Scientist: The target is the bacillithiol system protein YtxJ from Carboxydocella, possibly just one domain of it: MGKFIDVMQVEELEEILRQGGKKLFFKHSATCPISARAHQEVEQWLAERGPEQVVYRIVVQAARPVSNRLAEVSGVAHASPQVLWLDGTSPLWHTSHGQITRANLQAHIN

The starting nanobody, numbered sequentially along its chain, is: EVQLVESGGGQVETGGSLRLSCQASGSFEEPNKMAWFRQRPGKEREFVATIISLDNLITYGSSVKGRFTISRDNAKSTVYLQMNSLKPEDTAVYYCYAQVSMASSWGQGTQVTVSS

Predicted complex (target, then binder):
């Protein structure tokens, strides 16, 4: 099954982005029911993926500078919950709120 | 659930060195991420160093870069923090952090006191 890696510092985000390649980010709001539902969808999807699948999770209340920096470098306006599928800093796909579903992740993330 | 036990804290003079250890137990999976944070007196908990296991990606806080070194034991789910050239402002409770699969845990902390 796949895994979360929490991104808690801007320095961590910048090192992750500097590696290049395709990476999946999930902005999560710990106090929001819509975000809790989205989180369950991401978990269900990760349970079906191989162990190399990573979702870089940003808990917005605990890591607001990281959330802000990601919006800045990607050019994708902030939303919470939000998923961003990036190649380097270039967005390949993103969605938010109720559109964060297991089915949409399966359809867009290879 | 992952349990974290820090050790190696203590008292040392300015310019001295200490090595902290943090052992993760209660999981058969390697941690995705291990890190050190610290809380200085009267301050919020702050980032010190991290290792993300996927690519052995290491990041340091600016106040410790060049003086502290994070490392891990490949076989033991253990992370170390080698602290050199210690200063009084490094006095803090040092906390281990680990993330395994989808869960995260904090250690109880170990005190480091650097005297002048």
């Amino acid at each position: 099954m796949g895994k979360f890696i929490d991104v808690m510092q801007v320095e961590e985000l910048e090192e992750i982005l500097r590696q290049g390649g395709k990476k999946l980010f999930f902005k999560h709001s710990a106090t929001c029911p819509i975000s809790a539902r989205a989180h369950q969808e991401v978990e269900q999807w990760l349970a079906e993926r191989g162990p190399e699948q990573v979702v870089y999770r940003i808990v917005v209340q605990a890591a607001r500078p990281v959330s802000n920096r990601l919006a800045e470098v990607s050019g994708v306006a902030h939303a919470s919950p939000q998923v961003l599928w990036l190649d380097g800093t270039s967005p390949l796909w993103h969605t938010s709120h109720g559109q964060i579903t297991r089915a949409n992740l399966q359809a867009h993330i290879n | 659930e992952v349990q974290l036990v820090e050790s190696g804290g203590g008292q040392v003079e300015t310019g001295g060195s200490l090595r902290l250890s943090c052992q993760a137990s209660g999981s058969f999976e390697e941690p995705n991420k291990m890190a050190w944070f610290r809380q200085r007196p009267g301050k919020e908990r702050e980032f010190v160093a991290t290792i993300i296991s996927l690519d052995n990606l290491i990041t340091y806080g600016s106040s410790v870069k060049g003086r502290f070194t994070i490392s891990r034991d490949n076989a033991k789910s253990t992370v170390y923090l080698q602290m050199n050239s210690l200063k009084p402002e490094d006095t803090a409770v040092y906390y281990c952090y680990a993330q395994v699969s989808m869960a995260s845990s904090w250690g109880q902390g170990t005190q480091v006191t650097v005297s002048s």

Colleague: All the structures and effects we discuss come from a prediction model, and real binding may differ.

Scientist: What does Q99E do? The binder's Q99, in CDR3, packs against target I5 and D6 and hydrogen-bonds to both the backbone and side chain of D6.

Colleague: It is predicted to bind far worse, with no reliable placement on the target. Glutamate keeps the shape but loses the amide's hydrogen-bond donor and would put a negative charge beside D6, which probably explains the loss.

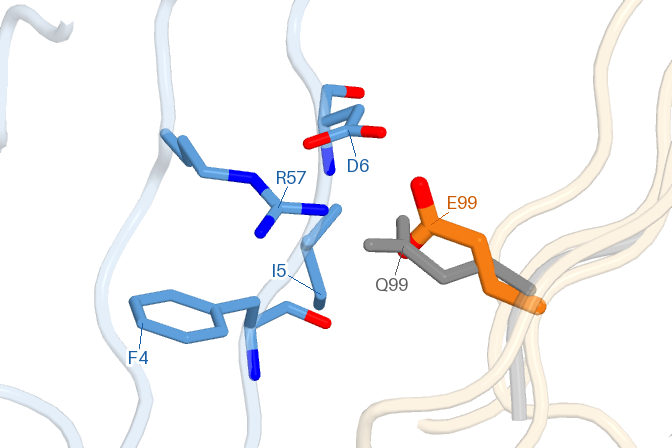
Q99E near target F4, I5, D6 and R57, laid onto the earlier pose, with the old side chain gray, the new one orange and target residues blue. Here and below, any dashes link polar atoms that lie close in one sampled model; only those that persist from model to model count as bonds in the text.

Scientist: And Y97G? That CDR3 tyrosine hydrogen-bonds to target D6 and rests against M8.

Colleague: The prediction is about level, so tyrosine stays. Glycine makes no lasting contact, and binder F37 leaves M8. Binder Q99 trades its bond to the D6 side chain for one to the F4 backbone, which binder S101 releases. The ring appears dispensable despite its contacts.

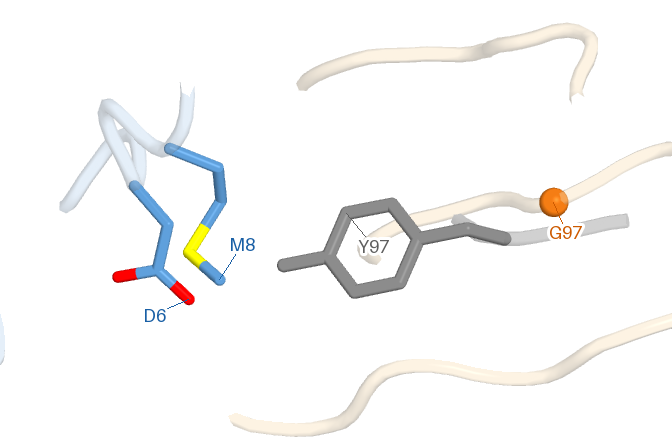
Y97G beside target D6 and M8.

Scientist: What about T59S in CDR2, where threonine lies against target E11 and E12?

Colleague: That comes out ahead in the prediction and becomes the best design so far. Serine hydrogen-bonds to the E11 backbone, and binder F47 also reaches E11. Binder D55 switches from target Q19 to Y56, while the F37 contact with M8 and the Y97 bond to D6 disappear. Removing a methyl group may let the hydroxyl settle closer to this helix.

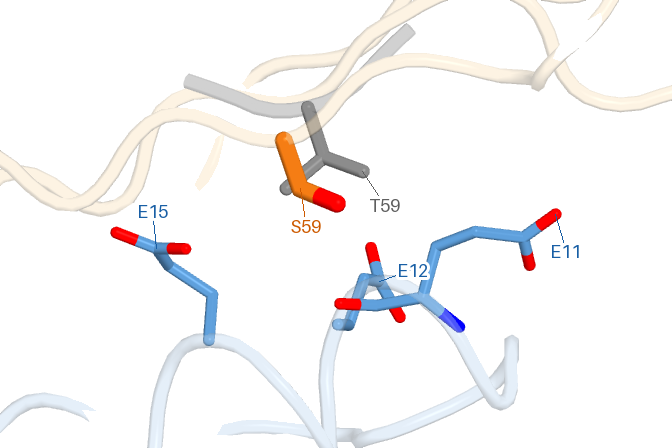
T59S with target E11, E12 and E15.

Scientist: How does S59K/Y97M fare? It replaces the serine bonded to target E11 and the tyrosine touching M8.

Colleague: It is a large predicted loss, and the model finds no convincing complex. Lysine might seem suited to nearby glutamates, but it may be too long for this spot. Since position 97 tolerates glycine, I suspect the lysine, though the pair doesn't separate them.

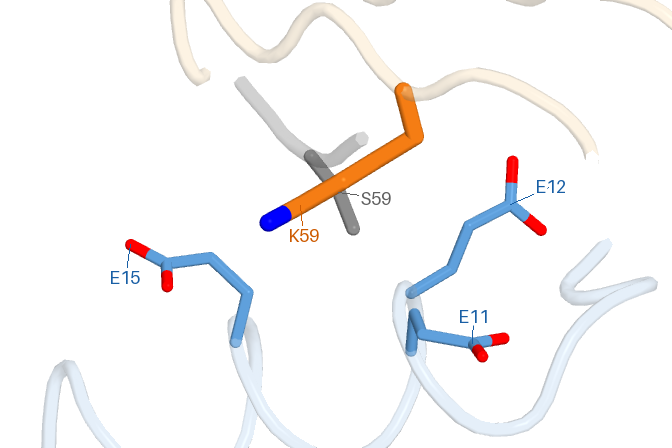
S59K with target E11, E12 and E15.

Scientist: Binder L57, in CDR2, sits against target E15 and I16. What happens with L57W?

Colleague: The variant is far inferior by the score and has no dependable pose. Leucine seems to fit the helix surface closely, leaving too little room for a broad, rigid indole.

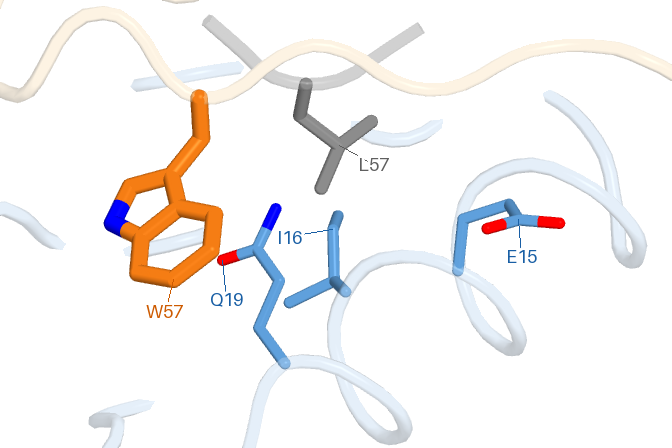
L57W with target E15, I16 and Q19.

Scientist: Consider N32L/D55N. In CDR1, N32 touches target K3 and bonds to the F4 backbone, while D55 in CDR2 bonds to target Y56.

Colleague: Together they are predicted to improve binding greatly, and both carry forward. L32 keeps the K3 contact without the backbone bond, and N55 hydrogen-bonds to both Q19 and Y56. Leucine may suit the hydrocarbon part of the lysine, and asparagine adds a donor while removing negative charge near an acidic surface. Neither edit can take the credit alone.

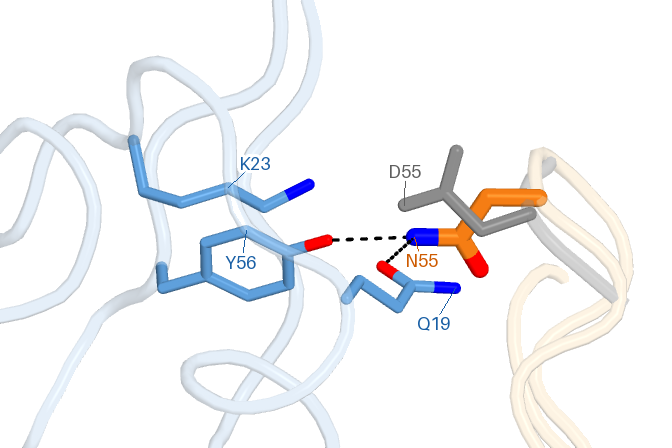
D55N with target Q19, K23 and Y56.

Scientist: And L54I/S59T/S101R? Binder L54 grazes target K3, I5 and V54, S59 now lies against E11 and E15, and S101 only brushes F4.

Colleague: Predicted binding is essentially unchanged, so the edits aren't kept. I54 packs against target E52 and V54, T59 adds E12, and R101 still hardly meets F4. Binder T50 loses its hydrogen bond to E12. Small gains and losses could be cancelling out.

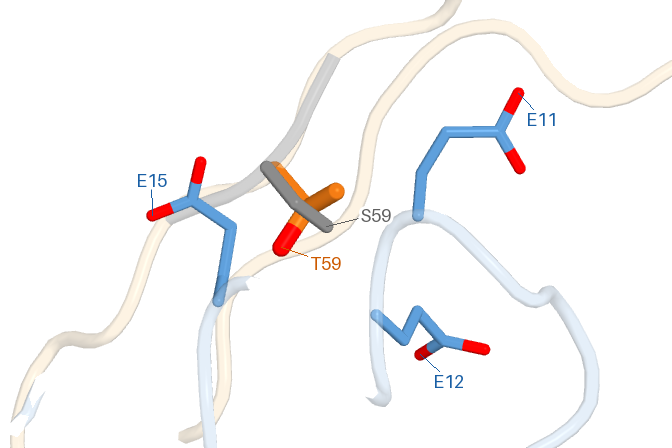
S59T with target E11, E12 and E15.

Scientist: What does I52R/S59R give? Binder I52, in CDR2, covers target I5, and S59 touches E11 and E15.

Colleague: It falls far behind in the prediction, without a credible docking arrangement. One arginine replaces a hydrophobic contact with a charge, and the other puts a long side chain where short ones have fitted. Either could outweigh any attraction to the glutamates.

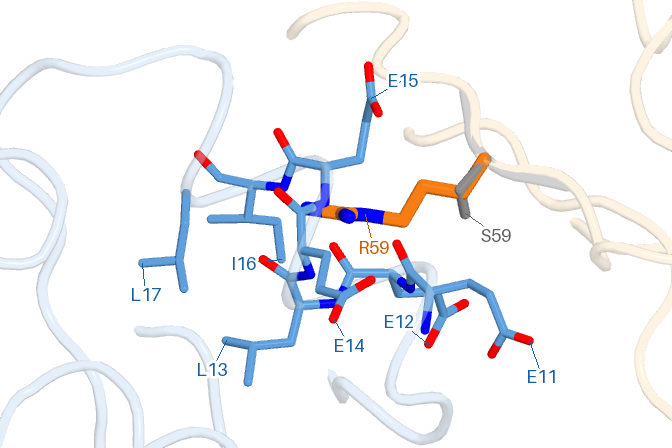
S59R, laid onto the earlier pose, beside target residues E11 through L17.

Scientist: Take L54I/I58K/A103G. Binder L54 skims target K3, I5 and V54, I58 skims E15, and A103 in CDR3 has no stable contact.

Colleague: This is a predicted gain, making it the best design so far. I54 again packs against target E52 and V54, K58 hardly reaches E15, and G103 stays out of contact. Binder T50 loses its bond to E12, N55 its bond to Y56, and M102 its contact with F4. The contacts don't clearly explain the gain. K58 might complement the acidic helix at a distance, but no edit is isolated.

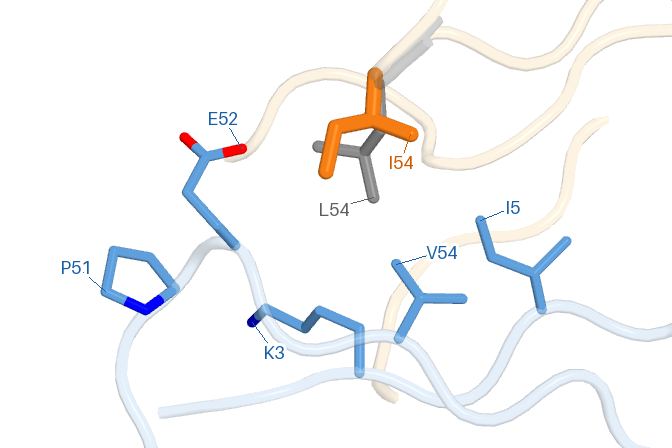
L54I with target K3, I5, P51, E52 and V54.

Scientist: In that design, binder S59 rests against target E12. What about S59G?

Colleague: It is predicted to bind worse, so serine stays. Glycine only grazes E15, although binder F37 picks up target Q9 and T50 regains its bond to E12. A small side chain probably fills this space better than none, and glycine may also loosen the backbone.

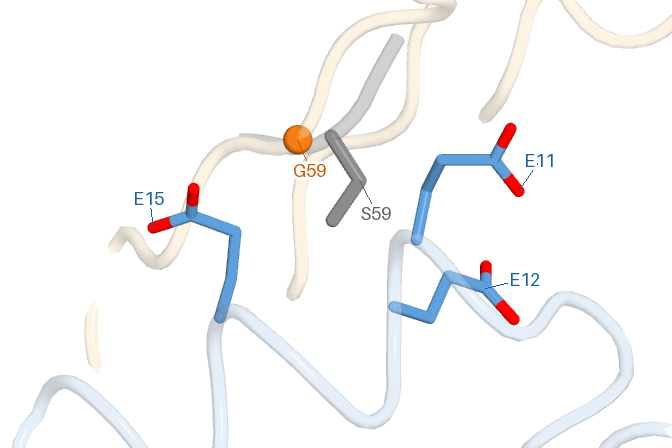
S59G with target E11, E12 and E15.

Scientist: How about K33E/L57I/S59K? Binder K33, in CDR1, bonds to the target's D6 backbone and forms a salt bridge with E12. L57 touches E15, I16 and Q19, and S59 touches E12.

Colleague: The predicted loss is large, and no trustworthy pose emerges. Reversing the charge at 33 would turn attraction to E12 into repulsion. But lysine at 59 is already suspect, and isoleucine changes the branching at 57, so the blame may be shared.

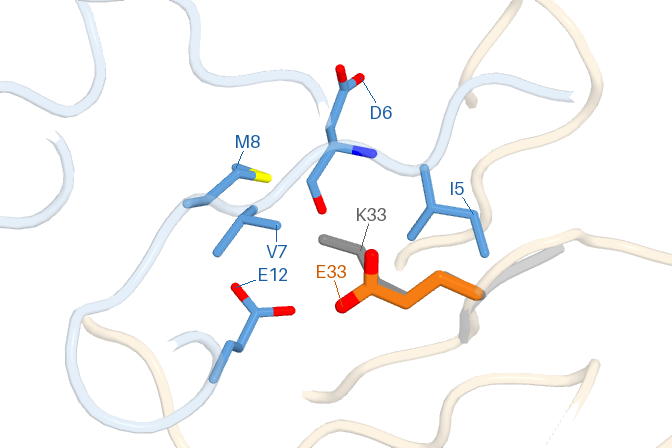
K33E, laid onto the earlier pose, with target I5, D6, V7, M8 and E12.

Scientist: And S59D/S101N? Binder S59 lies against target E12, while S101 has no persistent partner.

Colleague: The pair is predicted to impair binding severely, leaving the placement uncertain. Aspartate is short, but it would sit among target E11, E12 and E15. That repulsion seems the likelier cause, as position 101 accepts arginine in another variant.

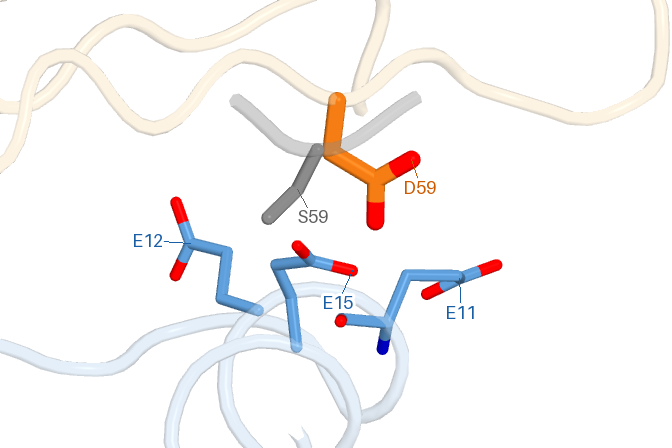
S59D with target E11, E12 and E15.

Scientist: What follows from K33Y/I52T/Q99W? Binder K33 holds target D6 and E12, I52 covers I5, and Q99 packs against D6 and bonds to the F4 and D6 backbone.

Colleague: It comes out far behind in the prediction, and the nanobody docks differently. Y33 lies against D6 and M8, and T52 against M8. W99 bonds to D6 and touches target M8, V59 and A62. These new contacts apparently can't replace the salt bridge, the backbone bonds and the packing on I5.

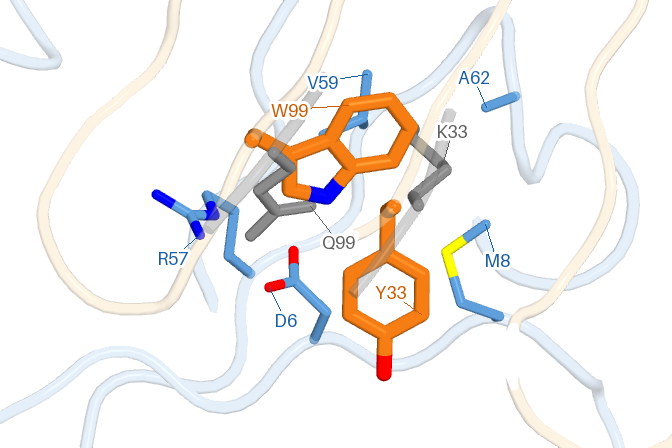
Q99W and K33Y with target D6, M8, R57, V59 and A62, the old binder laid onto the new pose.

Scientist: What about S101G alone, given that this binder serine holds no regular contact?

Colleague: By the score it is about even, and it isn't adopted. Glycine brushes target F4, and binder M102 regains its packing there. This side chain seems to contribute little.

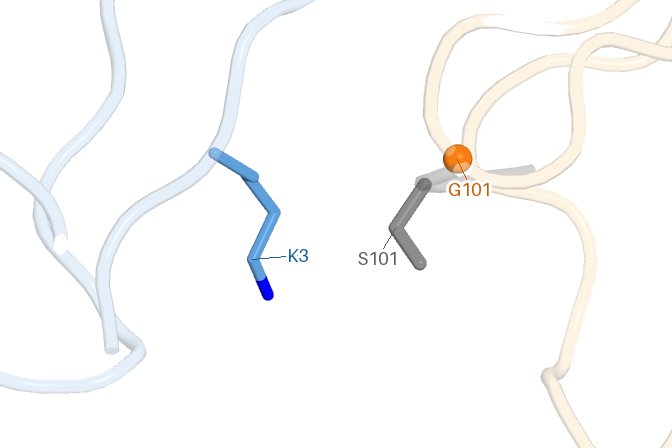
S101G with target K3.

Scientist: And L57P, replacing the binder leucine that spans target E15, I16 and Q19?

Colleague: It is predicted to bind much worse. Proline keeps E15 and Q19 but misses I16, and binder I54 leaves target E52. New hydrogen bonds form from binder T50 to E12, the N55 backbone to Q19, and S59 to the E11 backbone. They apparently don't make up for the lost hydrophobic contact or for possible strain from proline.

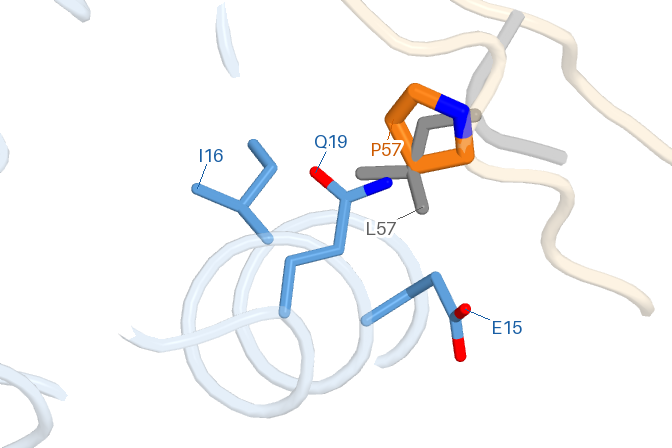
L57P with target E15, I16 and Q19.

Scientist: How does K33R/Q99L do? Binder K33 pairs with target E12 and the D6 backbone, and Q99 bonds to the backbone of F4 and D6.

Colleague: It is far inferior by the score, with no settled pose. Arginine keeps the charge but changes the size and bonding geometry, while leucine's side chain can't hydrogen-bond at all. Losing the amide would fit the other results at 99, though arginine may contribute too.

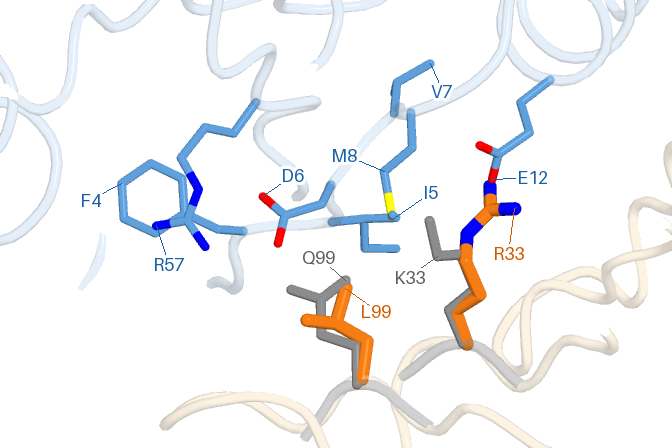
K33R and Q99L, laid onto the earlier pose, with target F4, I5, D6, V7, M8, E12 and R57.

Scientist: Which design is best overall, and what does this target want?

Colleague: It is N32L/L54I/D55N/I58K/T59S/A103G, predicted to bind far better than the start and with a confidently modelled interface: EVQLVESGGGQVETGGSLRLSCQASGSFEEPLKMAWFRQRPGKEREFVATIISINNLKSYGSSVKGRFTISRDNAKSTVYLQMNSLKPEDTAVYYCYAQVSMGSSWGQGTQVTVSS

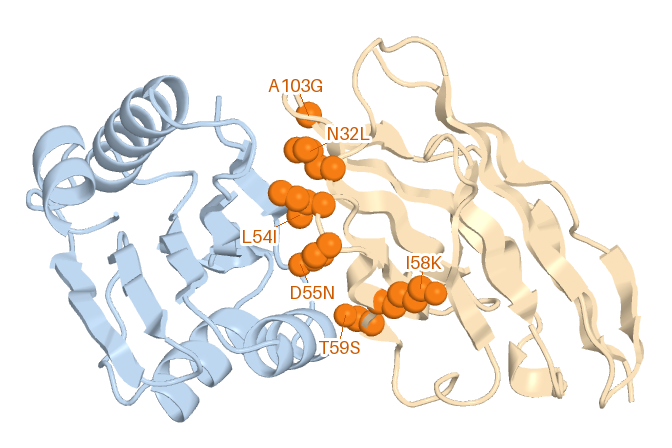
The whole final complex, with the target pale blue, the binder pale orange and side chains that differ from the start as orange spheres.

Colleague: The predictions favor a binder that grips both the target's strand from K3 to D6 and its helix from E11 to Q19. Keep glutamine at binder position 99 for the strand's backbone, and leucine at 57 for I16 and its neighbors. Lysine at 33, bridging D6 and E12, and isoleucine at 52, covering I5, also look important, though both are only ever changed alongside other residues.

Position 59 favors a small, neutral side chain with a hydroxyl, preferably serine. Leucine at 32 against target K3 and asparagine at 55 bonded to Q19 are favored as a pair, and I54, K58 and G103 as a group. Positions 97 and 101 tolerate glycine.

The predictions argue against negative charge beside target D6 or the helix glutamates, long basic residues at 59, and tryptophan or proline at 57.